The target was a MerR family transcriptional regulator from Bacillota.

Target sequence: MNYSIAQAAKEMNLTTYTLRYYDREGLLTNVKRDQSGKRIFTKDDMEMLSLICCLKNTGMPIKEIKQFIDWQNEGNKTLHNRNDMLKMHKEDILNQIEN

Starting nanobody sequence: QVQLQESGGGLVQAGGSLRLSCAASGRTFSVYTVGWFRQAPGKEREFVAAIHLKYGRTKYVDSVKGRFTISRDNSKNTVYLEMNSLKPEDTAVYYCGASEMKYGVTDEPSLYDYWGQGTQVTVSS

Predicted complex (target, then binder):
Amino acid sequence: MNYSIAQAAKEMNLTTYTLRYYDREGLLTNVKRDQSGKRIFTKDDMEMLSLICCLKNTGMPIKEIKQFIDWQNEGNKTLHNRNDMLKMHKEDILNQIEN
Amino acid sequence: QVQLQESGGGLVQAGGSLRLSCAASGRTFSVYTVGWFRQAPGKEREFVAAIHLKYGRTKYVDSVKGRFTISRDNSKNTVYLEMNSLKPEDTAVYYCGASEMKYGVTDEPSLYDYWGQGTQVTVSS
């Protein structure tokens, strides 16, 4: 099942303005367009978008979310880098909860 | 803007020791990682060691583990690289870099936002 940008925004409780911003920042590079030029979000794209929202809402800067996505697109050789980023982010979240 | 100034380089015999310093000034509150890189003539700048300023987590290239120690003194905005058991292959210009990335300790030069001018370390046999 494919989602339009409007359907994707509604599903994620976001505006289309926010999704276009994420695309402009390079977070949505794998999202394809149909023959009329409209964005098509696959199920995999919606799962990635859900991850982006989770990271953003828990305080990860957009620049670092982009770096995580770029590393993920590079495959297993970056797994250590991605894991280190997520571990430290988790530690920061836990410290914010205690304080 | 963040400015970085290395010091402590020089000429030392193999087996000897040096301590490099990287002093940061300017908007240092935006920096989370300081790393040391080195560049020998005709080679790419390569990672040596890095430390996260908030959490103290460190990373080292395998060739220096057990010989080099990175540490920080946040009250002085200074990071140190203690280099022991130096070898001729450690000869290079050593650069400190600083990264605004909040999470992780990176060994990738492209993720460092600010660089110092470098200090020469020469290890004679």

All structures and binding effects here were computed rather than measured, and they may be mistaken.

The first candidate combined Val105Leu, Glu108Lys and Ser110Lys in the binder's CDR3, and it seemed to leave predicted affinity lower. Val105 had made a backbone hydrogen bond to target Asp84, while Glu108 had rested against target Trp71 and hydrogen-bonded to it and to Asn81. Ser110 had no stable partner. The mutant could not be placed reliably, so harm from reversing the charge at 108 was only an inference.

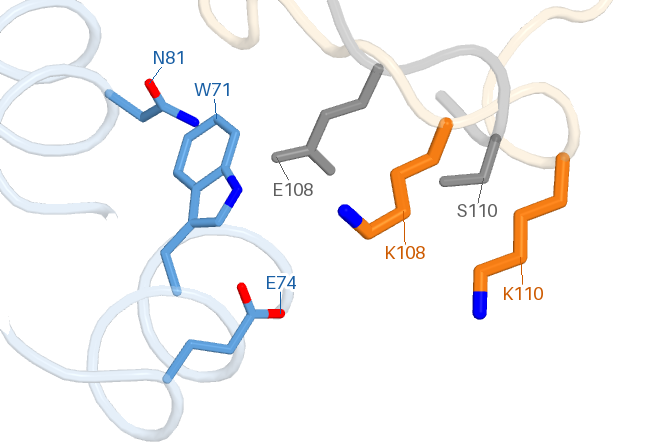
Glu108Lys and Ser110Lys near target Trp71, Glu74 and Asn81, with old side chains gray, new ones orange and target residues blue. Throughout, dashed lines are the polar contacts of just the one model drawn; the description keeps to bonds found in a majority of the models.

Tyr55Phe in CDR2, with Lys102Asn and Asp113Val in CDR3, rendered the binder less potent in the prediction. Tyr55 had lain against target Met88 and hydrogen-bonded to Asp92. Lys102 had formed a salt bridge with that aspartate and a backbone hydrogen bond to target Glu64, while Asp113 had grazed target Lys63. Removing two partners of Asp92 may have mattered, but no dependable structure emerged to show it.

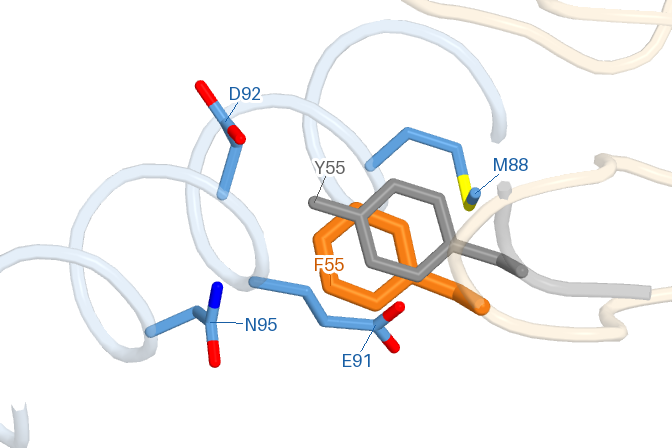
Tyr55Phe beside target Met88, Glu91, Asp92 and Asn95.

With Tyr55Arg, Tyr103Thr and Gly104Leu in the binder, affinity was expected to fall. Tyr103 of CDR3 had nestled among target Met60, Met85, Met88, His89 and Asp92, hydrogen-bonding to Asp92 and, through the backbone, to Glu64. The new binding mode was uncertain. Threonine was probably too small for that space, leucine may have crowded the helix that Gly104 had skimmed, and position 55 also lost its ring.

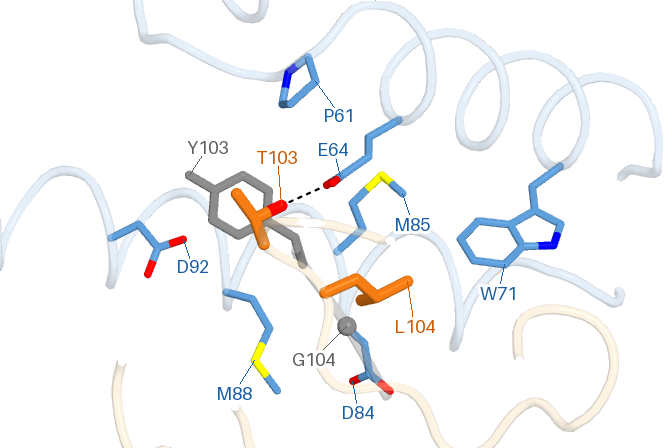
Tyr103Thr and Gly104Leu with target Pro61, Glu64, Trp71, Asp84, Met85, Met88 and Asp92.

Due to Lys59Arg in CDR2, the modelled interaction was reinforced. The lysine had only brushed target His80 and Asn81, whereas arginine hydrogen-bonded to both. Since the charge was unchanged, the gain likely came from the longer reach and multiple donors of the guanidinium group. This candidate replaced the starting design as the parent sequence, on which further mutations were made.

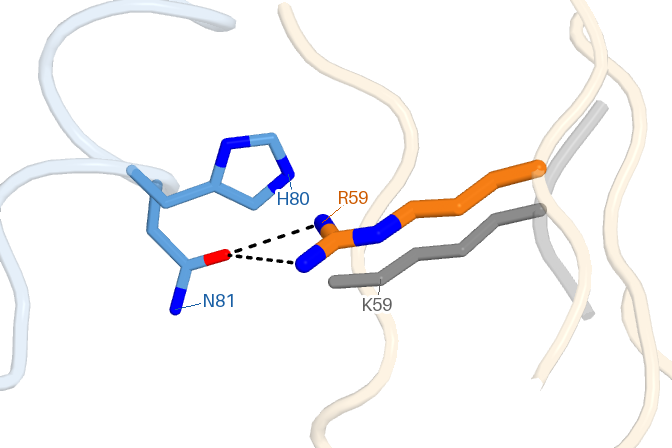
Lys59Arg beside target His80 and Asn81.

Glu100Asp in CDR3 appeared to leave computed affinity about where it was. Glutamate had made glancing contact with target Lys63 and Glu64, and the shorter aspartate formed a salt bridge with Lys63. Such a bridge can yield little, because both charges must shed water to form it. The mutation was not kept.

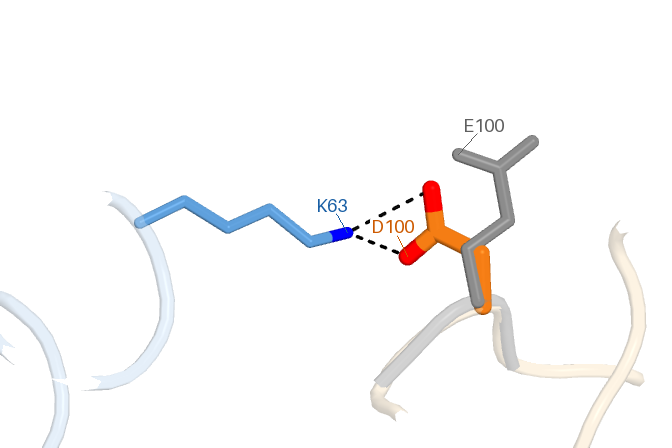
Glu100Asp beside target Lys63.

Together, His52Phe, Arg57Val and Lys102Tyr made the nanobody a far weaker predicted binder. In CDR2, His52 and Arg57 had both leaned on target Met88, and Arg57 had formed salt bridges with target Asp84 and Glu91, despite the like charge of nearby Lys87. Lys102 had made its backbone bond to target Glu64. Losing two salt bridges was a plausible cost, though without a credible model the three effects could not be separated.

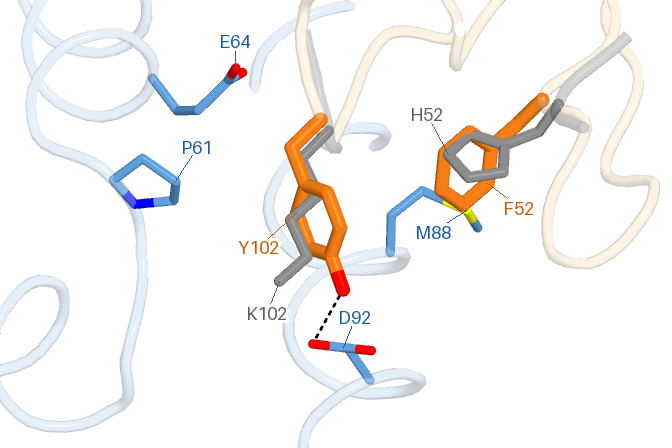
Lys102Tyr and His52Phe with target Pro61, Glu64, Met88 and Asp92.

When the binder carried His52Val alone, its predicted affinity fell steeply. No trustworthy complex was obtained, but a short, branched valine presumably could not cover target Met88 as the flat histidine ring had. This single mutation showed that a residue with just one partner could matter greatly.

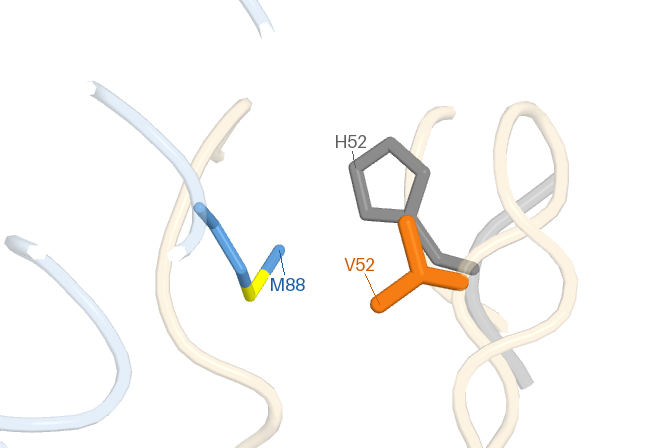
His52Val beside target Met88.

Owing to Tyr55Phe, Tyr103Phe and Asp107Leu, the computed interaction was undermined. Both phenylalanines preserved the packing of the tyrosines, but neither could hydrogen-bond to target Asp92. Position 107 lost its faint contact with target Asn81, and neighbouring Glu108 let go of target Trp71 and Asn81, although binder Arg59 gained packing against target His80. Either the missing hydroxyls or the disturbance around 108 could have been responsible.

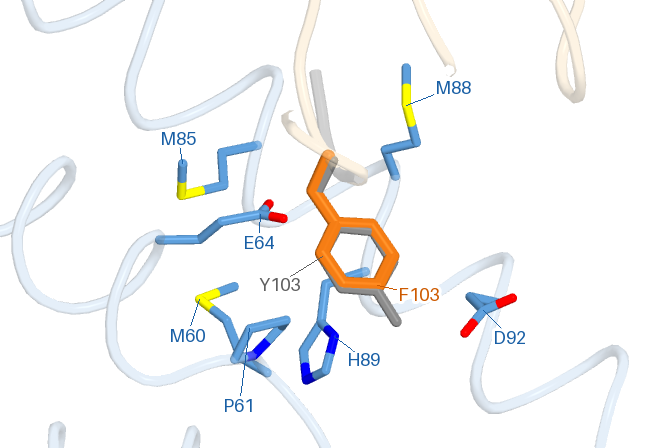
Tyr103Phe among target Met60, Pro61, Glu64, Met85, Met88, His89 and Asp92.

It seemed from the prediction that His52Met lowered affinity. Methionine still lay against target Met88, but the surrounding contacts changed. Binder Tyr55 left Met88 for target Glu91 and Asn95, Arg59 traded its bond to target Asn81 for a salt bridge with Asp84, and binder Val105 lost its backbone bond to that aspartate. Histidine may therefore have helped position its neighbours in a way that neither methionine nor valine could.

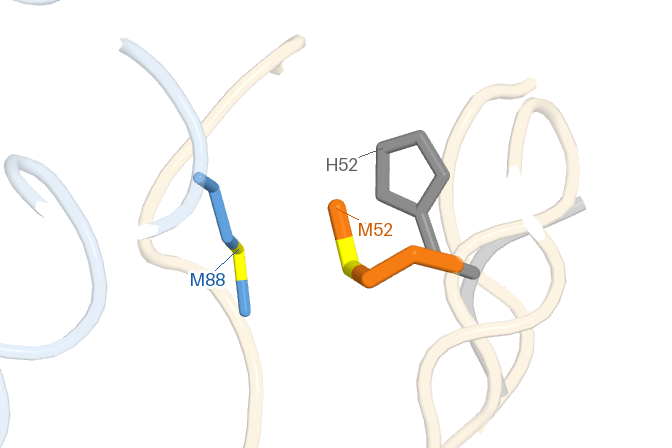
His52Met beside target Met88.

Thr106Asn in CDR3 rendered the binder neither more nor less potent in the calculation. Threonine had no lasting contact, and asparagine just reached target Trp71. Meanwhile binder Glu108 lost its hold on that tryptophan, and Arg59 lost its bond to target Asn81. The contacts did not explain why these losses cost so little, and the parent sequence stayed the same.

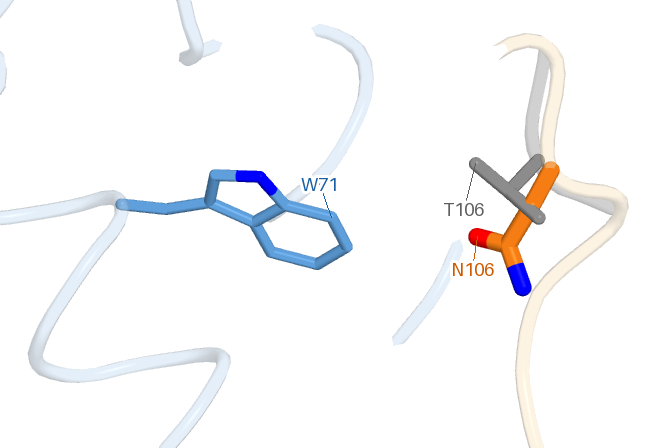
Thr106Asn beside target Trp71.

If the binder carried Arg59Lys, Thr106Arg and Asp113Asn, its affinity was predicted to drop. Lys59 bonded to target Asn81 but no longer to His80, and position 113 lost its light contact with target Lys63. Arg106 gained a salt bridge with target Glu64, while Glu108 lost its bond to target Asn81 and several packing contacts shifted. Undoing the earlier gain at 59 was one likely contributor.

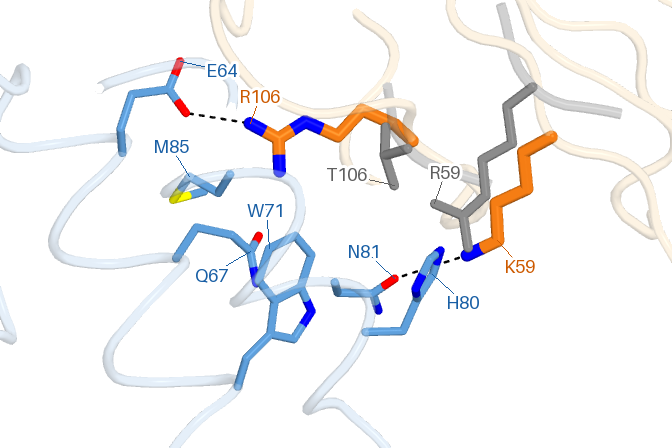
Arg59Lys and Thr106Arg with target Glu64, Gln67, Trp71, His80, Asn81 and Met85.

Through Tyr55Phe, Glu100Asp and Thr106Asn, the predicted interaction was strengthened. Phe55 gave up the hydrogen bond to target Asp92 but stayed against it and Met88, and binder Tyr103 still supplied a hydroxyl to the aspartate. Asp100 paired with target Lys63, and Asn106 grazed target Trp71, against which Glu108 no longer packed. The latter two mutations had each been neutral alone, and Tyr55Phe was never tried alone, so the credit belonged to the combination. It became the parent sequence.

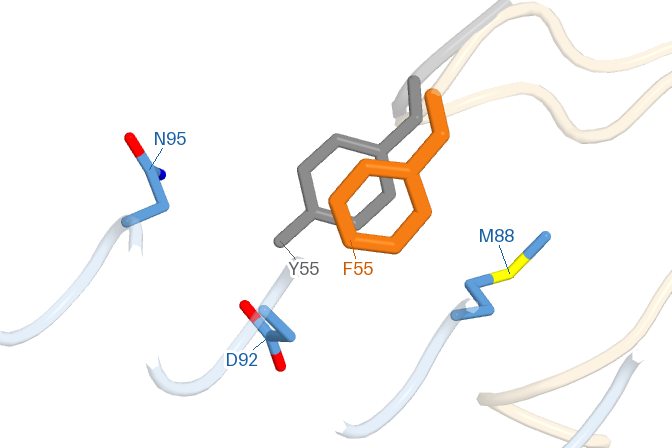
Tyr55Phe beside target Met88, Asp92 and Asn95.

Arg57Lys, Tyr103Asn and Gly104Ser left the binder far less potent, as modelled, and its position on the target was unresolved. Lysine kept the charge at 57 but may not have spanned target Asp84 and Glu91 as arginine had. Small, polar asparagine seemed a poor match for the target methionines around Tyr103, and serine added bulk where glycine had sat close to the helix. Any of these could have contributed.

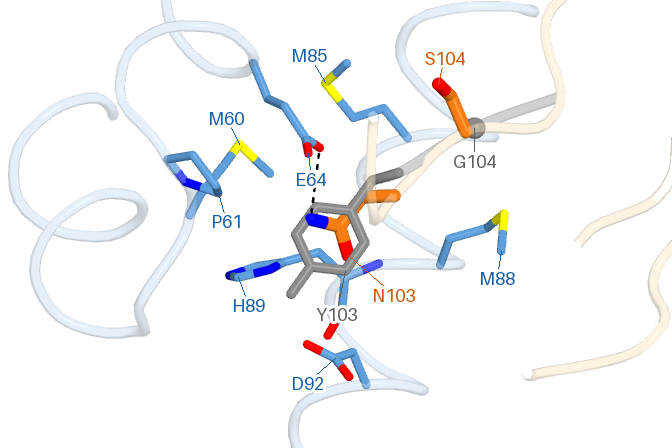
Tyr103Asn and Gly104Ser among target Met60, Pro61, Glu64, Met85, Met88, His89 and Asp92.

For a binder bearing Phe55Arg, Arg59Lys and Asp113Asn, affinity was expected to decline. In place of the ring, Arg55 kept contact with target Met88 and formed salt bridges with Glu91 and Asp92, but binder Lys54 lost its own bridge to Asp92. Position 59 lost its hydrogen bond to target Asn81, and 113 lost the salt bridge it had made with target Lys63 in this parent sequence. The new ion pairs apparently did not repay those losses.

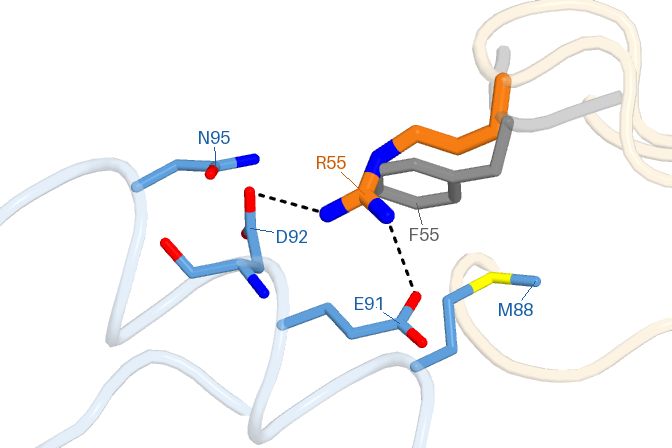
Phe55Arg beside target Met88, Glu91, Asp92 and Asn95.

As a result of Phe55Arg, Asp100Glu and Asn106Leu, the modelled interaction was weakened. Arg55 again paired with target Glu91 and Asp92 as binder Lys54 lost its bridge, and this time it did not pack against target Met88. Glu100 failed to retain the bridge to target Lys63, while Leu106, like asparagine, merely skimmed target Trp71. Arginine may have been competing with its neighbour for the same acid.

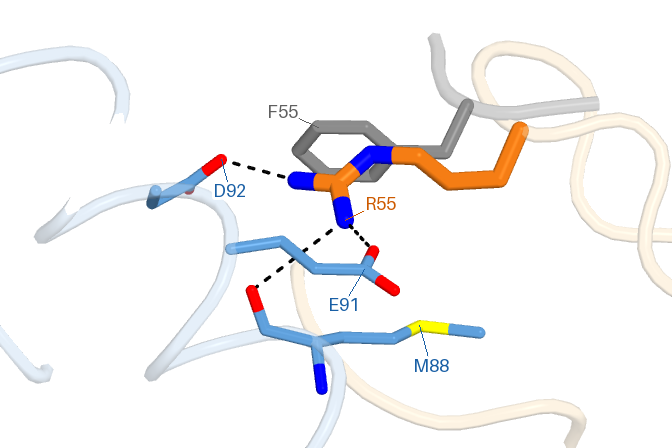
Phe55Arg with target Met88, Glu91 and Asp92.

Phe55Arg, Arg59Lys and Asp100Glu appeared to leave predicted affinity much lower. Arg55 touched target Met88, bonded to its backbone and bridged to Glu91 and Asp92, and binder Lys59 kept the bond to target Asn81. However, the bridges from Lys54 to target Asp92 and from position 100 to target Lys63 disappeared. The contacts did not account for so large a fall.

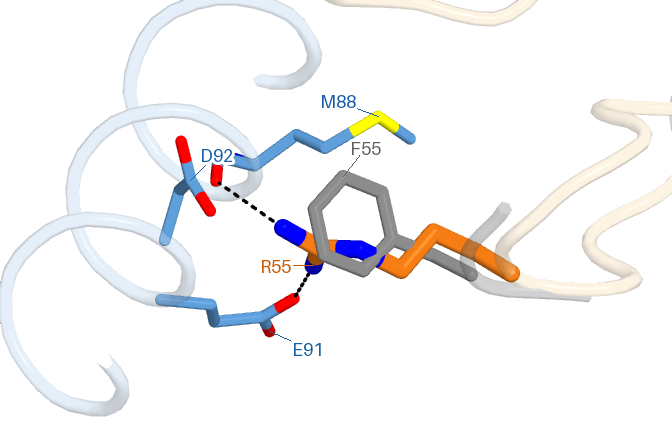
Phe55Arg near target Met88, Glu91 and Asp92.

Val31Ile in CDR1 made the binder neither stronger nor weaker in the prediction. Neither side chain engaged the target consistently, so the extra carbon presumably had nothing to act on. The parent sequence was retained.

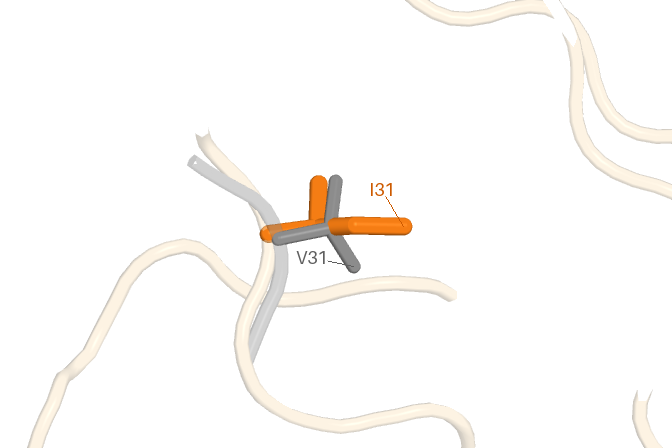
Val31Ile, with no target residue close enough to be drawn.

Once the binder carried Val31Ile, Asp107Lys and Asp113Asn, its computed affinity rose. None of the new side chains held a stable target contact. Asp107's slight touch on target Asn81 and Asp113's bridge to target Lys63 were lost, as was Leu111's packing against target Gln67. However, binder Asn106 now settled against target Trp71 and hydrogen-bonded to Asn81. The benefit may have been indirect, through loop shape or less negative charge near the target's acidic residues, and no single mutation could be credited. All three were kept.

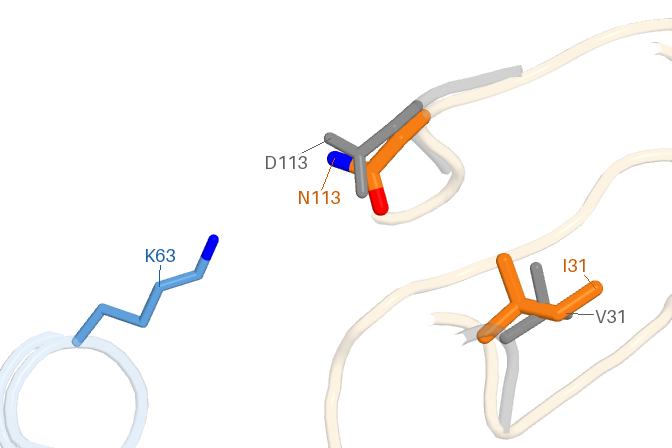
Asp113Asn and Val31Ile, with target Lys63.

That candidate was the best overall, carrying Val31Ile, Tyr55Phe, Lys59Arg, Glu100Asp, Thr106Asn, Asp107Lys and Asp113Asn. It was predicted to bind far better than the starting nanobody, with moderate confidence in the modelled interface.

Final sequence: QVQLQESGGGLVQAGGSLRLSCAASGRTFSIYTVGWFRQAPGKEREFVAAIHLKFGRTRYVDSVKGRFTISRDNSKNTVYLEMNSLKPEDTAVYYCGASDMKYGVNKEPSLYNYWGQGTQVTVSS

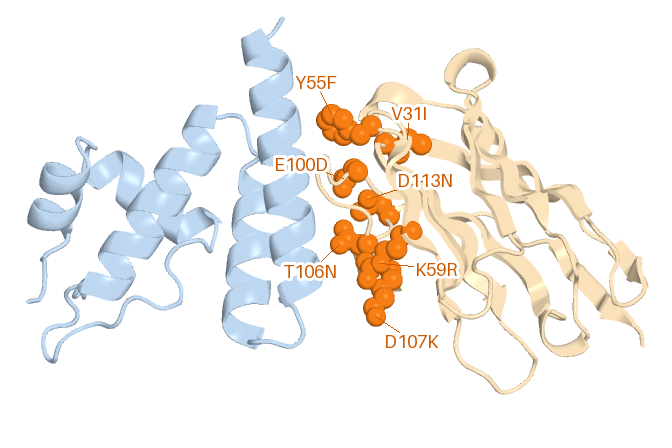
The whole final complex, with the target pale blue, the binder pale orange and the side chains that differ from the start as orange spheres.

Overall, the predictions favored a binder that set rings against the target's methionine-rich surface: histidine at 52 and phenylalanine at 55 against target Met88, and tyrosine at 103 among target Met60, Met85 and Met88, with a hydrogen bond to Asp92. Around this core they favored arginine at 57 for target Asp84 and Glu91, and arginine at 59 for target His80 and Asn81. In combination, they also favored aspartate at 100 for target Lys63 and asparagine at 106 for target Trp71 and Asn81. CDR3 retained its backbone bonds to target Glu64 and Asp84, along with side-chain contacts from binder Met101, Glu108 and Leu111.

The predictions disfavored aliphatic replacements for His52 and lysine in place of Arg59, the two preferences established by single mutations. Less certainly, because they were tested only in groups, they disfavored small polar residues at 103, side chains at 104, replacement of Arg57, lysine at 108 and arginine at 55, even though the last formed new salt bridges.